Biochemist: The target is menaquinone-dependent protoporphyrinogen oxidase from Geodermatophilaceae, possibly just one domain of it.
Target sequence: MSGQRVLVAVASRHGGTAGVAGSVADGLREGLGSGAVVEVRPVTEVDDVTGYDAVVVGSAVYHGHWLEAARDMVLRCAIDLWDRPVWIFSSGPVGARGRPPQELLEADEVLVQTRAREHRVFAGRLDRAGLGAAERAVAGLLFLPEGDRRDPADARAWGRAIAASLTAGQPGR
Starting binder, our first baseline: MKTEKEKALERKKKRLKWYKEEYEKYLKEGNERKVEKVIEQAELMMGVSIPTILELAEEVAKQ

The two are predicted to dock like this:
Amino acid sequence: MSGQRVLVAVASRHGGTAGVAGSVADGLREGLGSGAVVEVRPVTEVDDVTGYDAVVVGSAVYHGHWLEAARDMVLRCAIDLWDRPVWIFSSGPVGARGRPPQELLEADEVLVQTRAREHRVFAGRLDRAGLGAAERAVAGLLFLPEGDRRDPADARAWGRAIAASLTAGQPGR
Amino acid sequence: MKTEKEKALERKKKRLKWYKEEYEKYLKEGNERKVEKVIEQAELMMGVSIPTILELAEEVAKQ
Repeated sequence: MSGQRVLVAVASRHGGTAGVAGSVADGLREGLGSGAVVEVRPVTEVDDVTGYDAVVVGSAVYHGHWLEAARDMVLRCAIDLWDRPVWIFSSGPVGARGRPPQELLEADEVLVQTRAREHRVFAGRLDRAGLGAAERAVAGLLFLPEGDRRDPADARAWGRAIAASLTAGQPGR
Repeated sequence: MKTEKEKALERKKKRLKWYKEEYEKYLKEGNERKVEKVIEQAELMMGVSIPTILELAEEVAKQ
């Protein structure tokens, strides 16, 4: 099991989801040990996943959708993602009601396209001062609360759980 | 500004084009395993058979 290579690909507009990705990666490193390589990369830099034993893909969610860059990465890598274990996550204040199932409208499509073993939703950060005018208007209309509700320990624990799944063996891999 | 319906249609068109391209690529390469995965994933994602996907993708390409 030494030499496992894991990608954490992330799409983030304002840094909140990138922070979650870092915490997930920290948990992966703790669980896999010093012989493994865990890389955190923006989804826009990922054209090929065939060099990784496992892939985690995460995106901020705005108005019920992953960022376009994350959807593009998943589509462009879709066939190769089916060849390896995949996990997905979403983060941030999302959609009108902030509930995980309502917050990602295309969850079923993403799950089919990736064959992800789990979709995890993490609390995110909303800082209205960092948004553009249109984004502020929409956030106000949806009554999205300002604040940082991220729990790095939760994301880190999830990274450890993924590592445990990988070290428990995957028949046929 | 595009509506949710218009966005969904554009994503479907993007998927059609991409699955056609991947199908043709792996078929040309003789990679039977990848061809089978493209067929399975494309049919699950699009809800129609691969011949229909190829036909629809050609129609979208004509504009």
The structures and binding effects discussed here were all computed; none was measured. First, R33K. Arg33, on the binder's helix 2, forms a salt bridge with the target's Asp83. Had that mutation been made, would the binder have held onto the target more firmly?

Structural biologist: No, about as firmly as before, by prediction, so the baseline stays. Lys33 keeps the positive charge but shows no steady contact with the target. The salt bridge to Asp83 probably contributes little at this position.

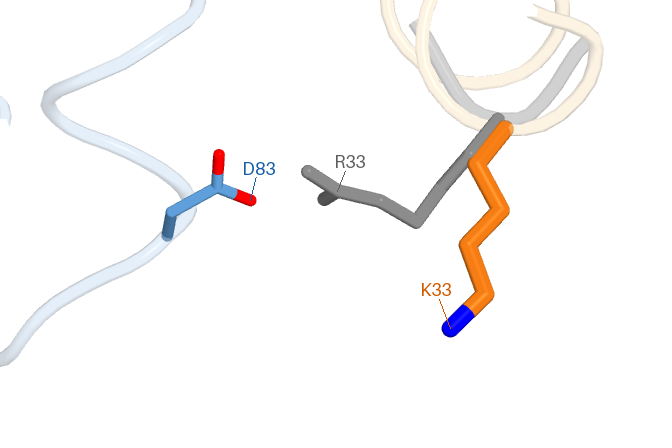
Close-up of R33K, with the old side chain in gray, the new one in orange and the target's Asp83 in blue. These views use one predicted model apiece and draw its polar contacts as dashes; the text goes by what most predictions agree on, which may be fewer bonds.

Biochemist: Next, K14P, on helix 1. Lys14 forms salt bridges with the target's Glu68 and Asp72, and its chain lies against Leu75. Does the mutation strengthen or weaken the complex?

Structural biologist: It weakens it, according to the predictions, and the baseline is unchanged. Pro14 has no steady contact with the target, and the binder's Glu4 also loses its hydrogen bond to the target's His65. Proline carries no charge to offer the two acids and fits poorly inside a helix, so either fault could be to blame.

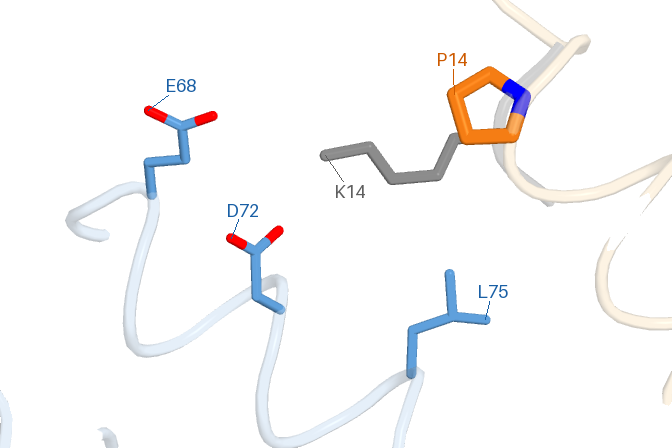
Close-up of K14P, with the target's Glu68, Asp72 and Leu75.

Biochemist: Now Q41H, on helix 2. Gln41 hydrogen-bonds to the backbone of the target's Ala78 and nestles against Ala78, Ile79 and Trp82. Could you give me your verdict: a help, a hindrance, or neither?

Structural biologist: A hindrance, and a large one, in the predicted ranking. The baseline stays. His41 still touches Ala78, Ile79 and Trp82, and it adds Gln113, but its hydrogen bond now goes to the backbone of Gln113 instead of Ala78. Losing the Ala78 bond may be what costs the mutant, since the packing survives.

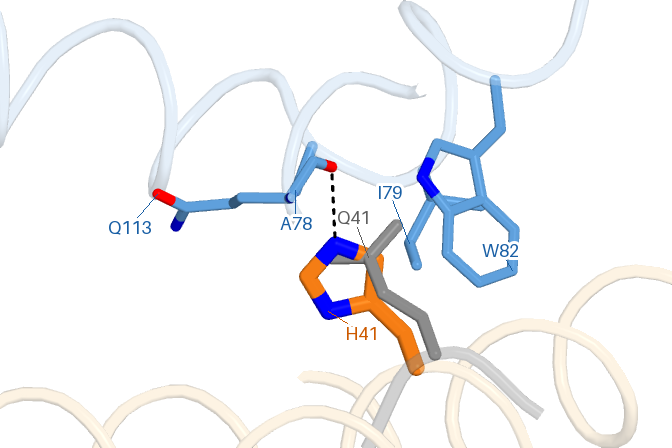
Close-up of Q41H, with the target's Ala78, Ile79, Trp82 and Gln113.

Biochemist: Then L44M, also on helix 2, where Leu44 sits against the target's Trp82 and Val112. Would this mutant bind better or worse than the baseline?

Structural biologist: Neither; the two are expected to bind about the same, and we keep the baseline. Met44 still rests on Val112 but no longer on Trp82. Both side chains are greasy and similar in size, which probably explains the tolerance.

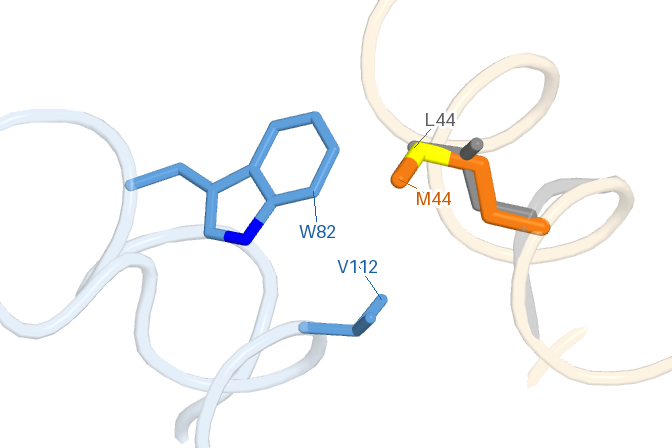
Close-up of L44M, with the target's Trp82 and Val112.

Biochemist: Back to helix 1 for W18E. Trp18 covers the target's Leu75, Arg76, Ala78 and Ile79. With glutamate there instead, would the binder have held on more firmly?

Structural biologist: No, far less firmly, by prediction, and the baseline holds. The mutant's placement on the target can't be predicted with confidence, so I can't list contacts for Glu18. A charged side chain is a poor substitute for a large aromatic one against Leu75, Ala78 and Ile79, which is the likely reason.

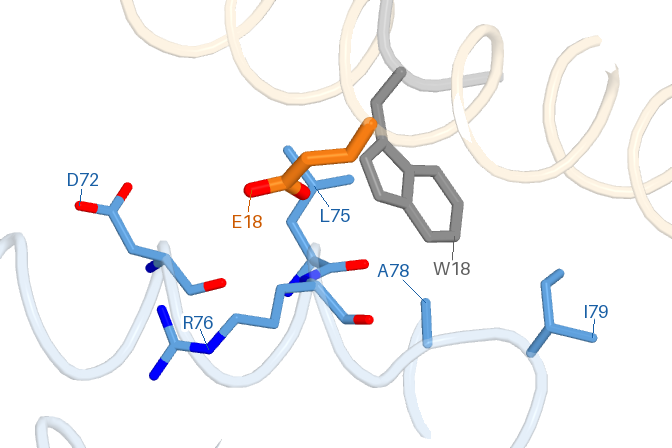
Close-up of W18E, the mutant laid onto the earlier design's pose, with the target's Asp72, Leu75, Arg76, Ala78 and Ile79.

Biochemist: What about E22D, further along helix 1? Glu22 only grazes the target's Ile79. Does the mutation strengthen or weaken the complex?

Structural biologist: It weakens it greatly, in the computed ranking, so the baseline stays. Yet Asp22 grazes Ile79 just as Glu22 did. Elsewhere the binder's Lys34 gains packing on Ile79, and its Gln41 gains a hydrogen bond to the backbone of the target's Gln113. Nothing in these contacts explains so large a loss.

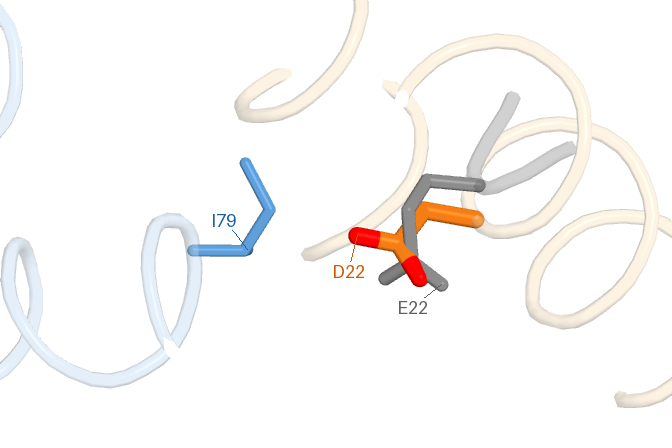
Close-up of E22D, with the target's Ile79.

Biochemist: E4Q is next, near the start of helix 1. Glu4 hydrogen-bonds to the target's His65. Is this one a help, a hindrance, or neither?

Structural biologist: Neither, really, as far as the predictions go, and the baseline carries on. Gln4 makes the same hydrogen bond to His65. It seems that polarity matters here and the negative charge does not.

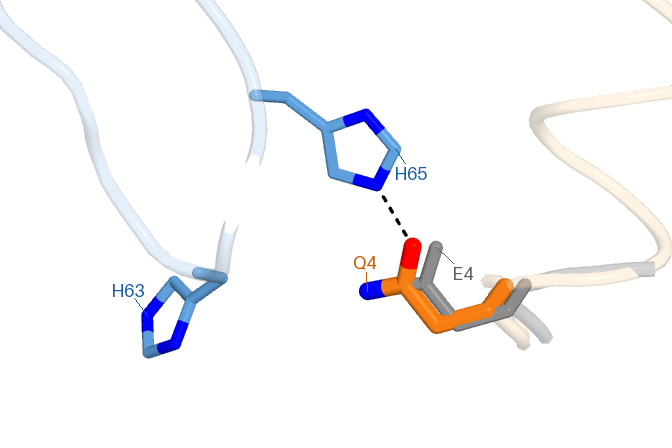
Close-up of E4Q, with the target's His63 and His65.

Biochemist: Let's return to position 14 with K14E. In the baseline, Lys14 still pairs with the target's Glu68 and Asp72 and leans on Leu75. Would the glutamate mutant bind better or worse?

Structural biologist: Worse than the baseline, by prediction, so Lys14 remains. Glu14 still leans on Leu75, but both salt bridges are gone and its negative charge now sits close to Asp72. Repulsion in place of attraction is the natural inference.

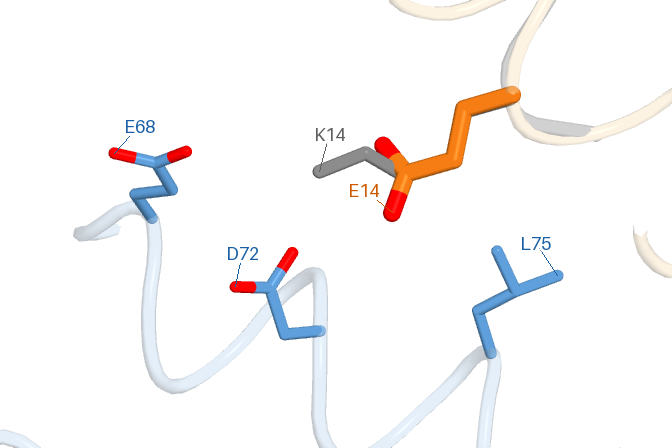
Close-up of K14E, with the target's Glu68, Asp72 and Leu75.

Biochemist: On helix 2, M45V. Met45 packs against the target's Glu109, Val112 and Gln113. With valine there, would the binder have held on more firmly?

Structural biologist: Yes, more firmly, by prediction, and M45V joins the baseline. Val45 keeps Val112 and Gln113 but loses Glu109. Meanwhile the binder's Arg15, on helix 1, now packs on the target's Leu75 and Glu109. The smaller side chain may let the neighbouring parts settle more closely, though the contacts only hint at that.

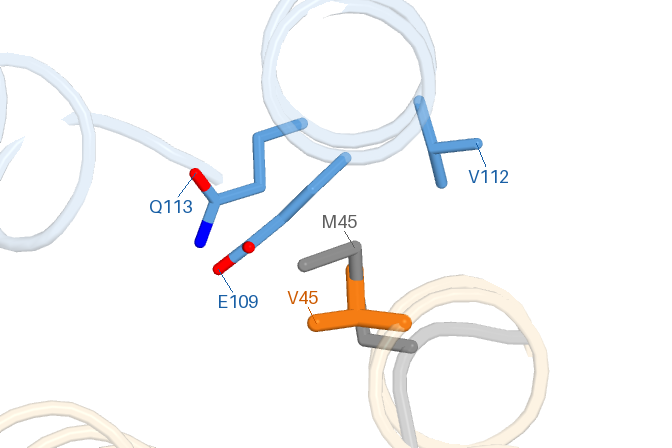
Close-up of M45V, with the target's Glu109, Val112 and Gln113.

Biochemist: With Val45 in place, consider E40D on helix 2. Glu40 lies against the target's Trp82 and forms a salt bridge with Arg115. Does the mutation strengthen or weaken the complex?

Structural biologist: It weakens it greatly, the predictions say, and the baseline keeps Glu40. Asp40 still touches Trp82 but has no salt bridge to Arg115. Aspartate has the same charge on a shorter side chain, so it probably falls short of the arginine.

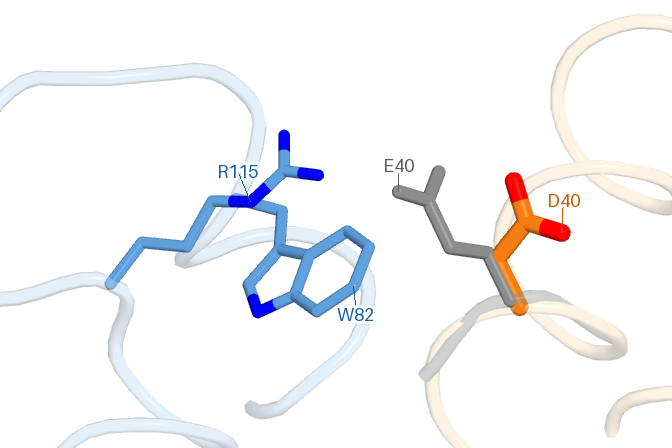
Close-up of E40D, with the target's Trp82 and Arg115.

Biochemist: Y19M, then. Tyr19, on helix 1, rests on the target's Leu75. Your verdict: a help, a hindrance, or neither?

Structural biologist: A hindrance, and a severe one, by prediction. Tyr19 stays in the baseline. No trustworthy placement on the target emerges for this mutant, so contacts for Met19 would mean little. Methionine is greasy too, which suggests that the tyrosine's aromatic ring or its hydroxyl matters, but I can't say which.

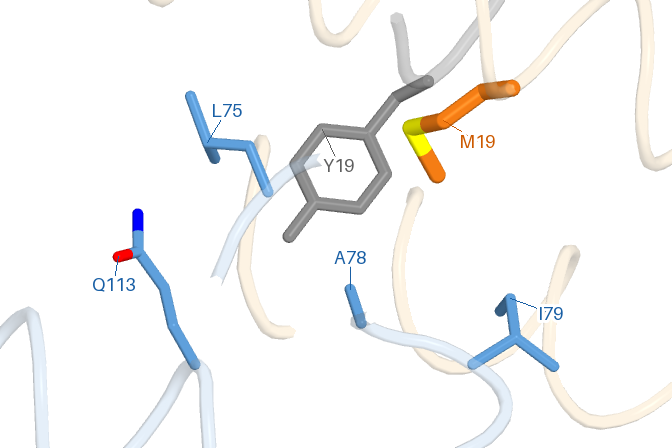
Close-up of Y19M, with the target's Leu75, Ala78, Ile79 and Gln113.

Biochemist: Now R15N, on helix 1. In the current baseline, Arg15 forms a salt bridge with the target's Glu109 and packs on both Glu109 and Leu75. Would the mutant bind better or worse?

Structural biologist: Better than the baseline, by prediction, so R15N is carried forward alongside M45V. Asn15 swaps the salt bridge for a hydrogen bond to Glu109. The binder's Glu4 gains packing on the target's His65, while its Lys14 loses its contact with Leu75. A short, neutral side chain evidently can serve Glu109, but this mix of gains and losses doesn't really explain the improvement.

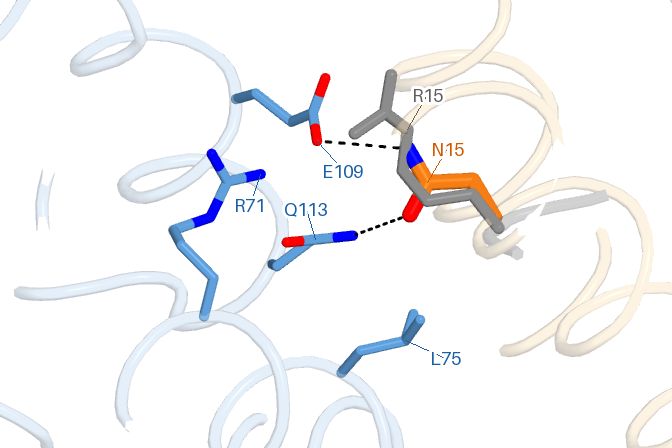
Close-up of R15N, with the target's Arg71, Leu75, Glu109 and Gln113.

Biochemist: Position 41 again, this time Q41T. Gln41 hydrogen-bonds to the backbone of the target's Ala78 and packs on Ala78, Ile79, Trp82 and Gln113. With threonine, would the binder have held on more firmly?

Structural biologist: No, far less firmly, according to the predictions, and Gln41 stays. Thr41 touches only Trp82, and the hydrogen bond to Ala78 is gone. The binder's Glu4 also loses its packing on the target's His65. Threonine is probably too short to do glutamine's job here.

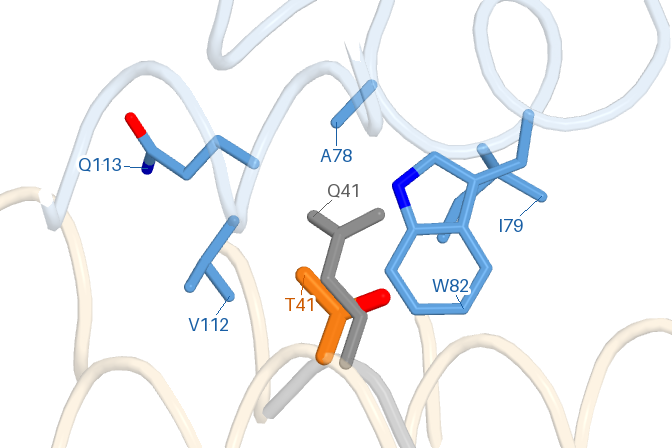
Close-up of Q41T, with the target's Ala78, Ile79, Trp82, Val112 and Gln113.

Biochemist: And W18D? In this baseline Trp18 hydrogen-bonds to the backbone of the target's Leu75 and packs on Leu75 and Arg76. Does the mutation strengthen or weaken the complex?

Structural biologist: It weakens it greatly, by prediction, so the baseline is unchanged. As with glutamate at this position, the mutant has no reliable predicted placement, so there are no contacts to interpret. A small, charged side chain can't replace the tryptophan's broad greasy surface, which likely accounts for the loss.

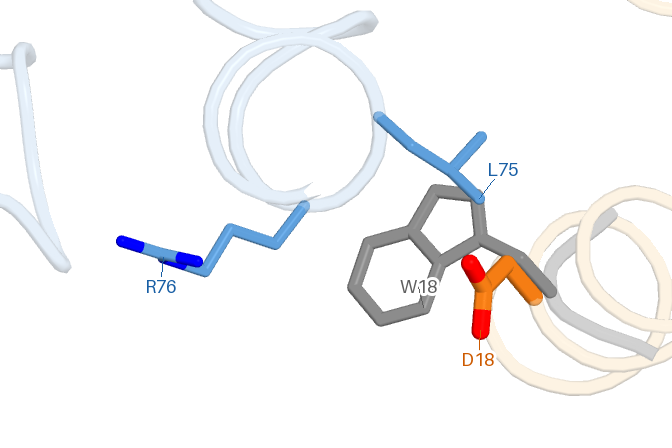
Close-up of W18D, the mutant laid onto the earlier design's pose, with the target's Leu75 and Arg76.

Biochemist: E29Q sits near the end of helix 1, where Glu29 has no steady contact with the target. A help, a hindrance, or neither?

Structural biologist: Neither, really; predicted binding is about the same, and the baseline stays. Gln29 has no steady contact either. Removing a charge this far from the target would be expected to matter little.

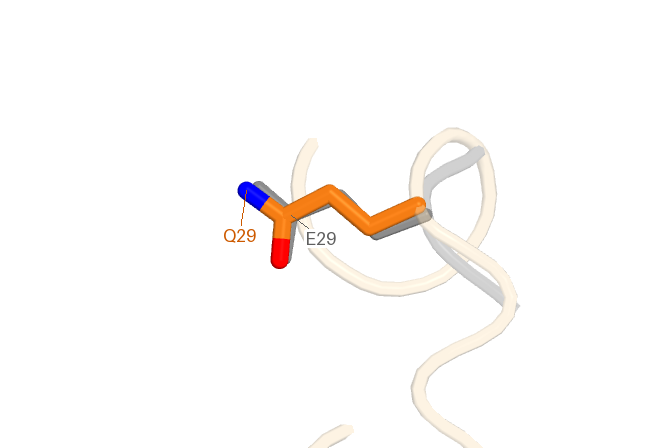
Close-up of E29Q, with no target residue close enough to be drawn.

Biochemist: R33H revisits the start of helix 2. Arg33 has no steady contact with the target in the present baseline. Would the mutant bind better or worse?

Structural biologist: Neither; about the same, by prediction, and Arg33 remains. His33 makes no steady contact, though the binder's Lys37 loses its packing on the target's Trp82. Position 33 seems too loosely engaged for its side chain to count for much.

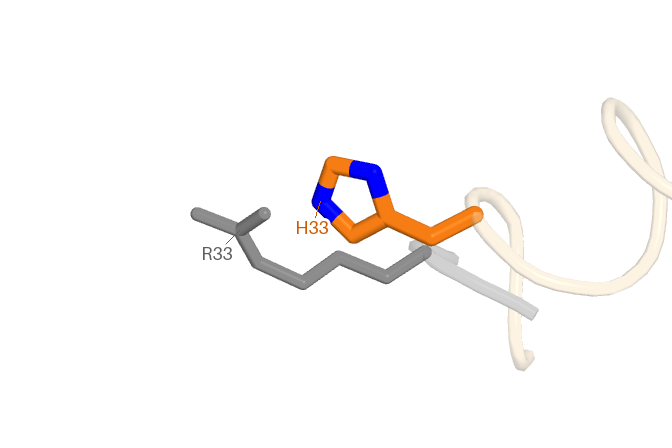
Close-up of R33H, with no target residue close enough to be drawn.

Biochemist: S49N falls in the loop after helix 2, and Ser49 has no steady contact with the target. With asparagine there, would the binder have held on more firmly?

Structural biologist: No, about as firmly as before, by prediction, so the baseline is kept. Asn49 makes no steady contact either. One polar residue replaces another away from the target, and little change would be expected.

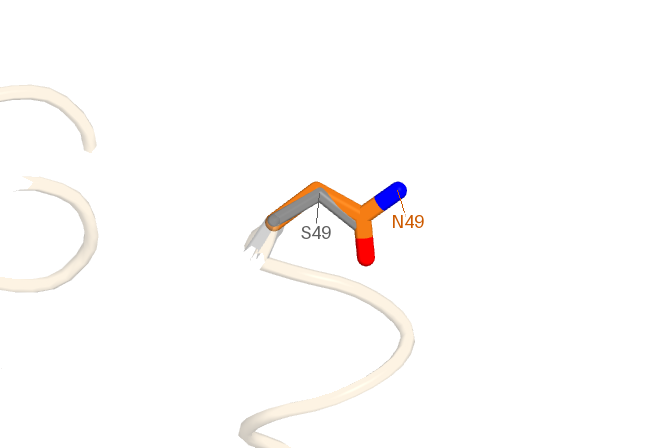
Close-up of S49N, with no target residue close enough to be drawn.

Biochemist: W18F, on helix 1. Trp18 still has its hydrogen bond to the backbone of the target's Leu75 and its packing on Leu75 and Arg76. Does phenylalanine strengthen or weaken the complex?

Structural biologist: It strengthens it, by prediction, and W18F enters the baseline. Phe18 gives up the hydrogen bond but packs on Leu75, Arg76, Ala78 and Ile79. A smaller aromatic ring may simply fit this greasy surface better.

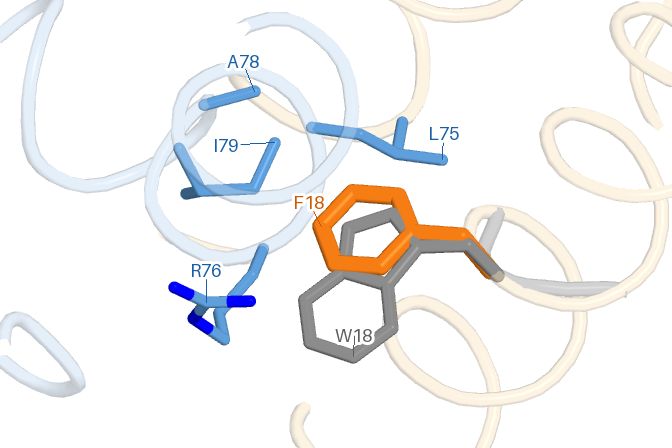
Close-up of W18F, with the target's Leu75, Arg76, Ala78 and Ile79.

Biochemist: So where does that leave us?

Structural biologist: With the overall best design, which carries R15N/W18F/M45V and is predicted to bind far better than the starting one.
Final binder: MKTEKEKALERKKKNLKFYKEEYEKYLKEGNERKVEKVIEQAELVMGVSIPTILELAEEVAKQ

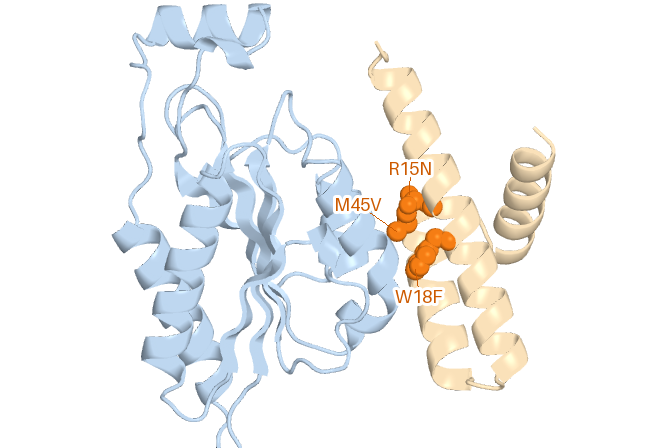
The whole final complex, with the target in pale blue, the binder in pale orange and the side chains that differ from the start as orange spheres.

Biochemist: What does this target want from a binder?

Structural biologist: The predictions favor an aromatic residue at position 18, against the target's Leu75, Arg76, Ala78 and Ile79. Phenylalanine beats tryptophan, and acids there are very costly. Tyrosine belongs at 19, beside Leu75; methionine fails badly.

Position 14 wants lysine, facing the target's Glu68 and Asp72. Both glutamate and proline do worse. The binder's Arg11, Lys34 and Lys37 also pair with target acids in the final design, but none was varied, so their importance is only inferred.

On helix 2, keep glutamine at 41 for its bond to the Ala78 backbone, since histidine and threonine both lose heavily. Keep glutamate at 40, long enough to reach the target's Arg115. Position 45 prefers valine to methionine, while 44 accepts leucine or methionine.

Biochemist: And the less obvious positions?

Structural biologist: Asparagine is favored over arginine at 15, though that was tried only with Val45 present, and the reason is unclear. Position 22 favors glutamate over aspartate, also unexplained, so a faint contact doesn't make a position safe to change. Position 4 takes glutamate or glutamine, as both reach His65. The changes tried at 29, 33 and 49 make little predicted difference. Above all, avoid acids facing Glu68 and Asp72 or the greasy patch, and avoid shortening the side chains at 40 and 41.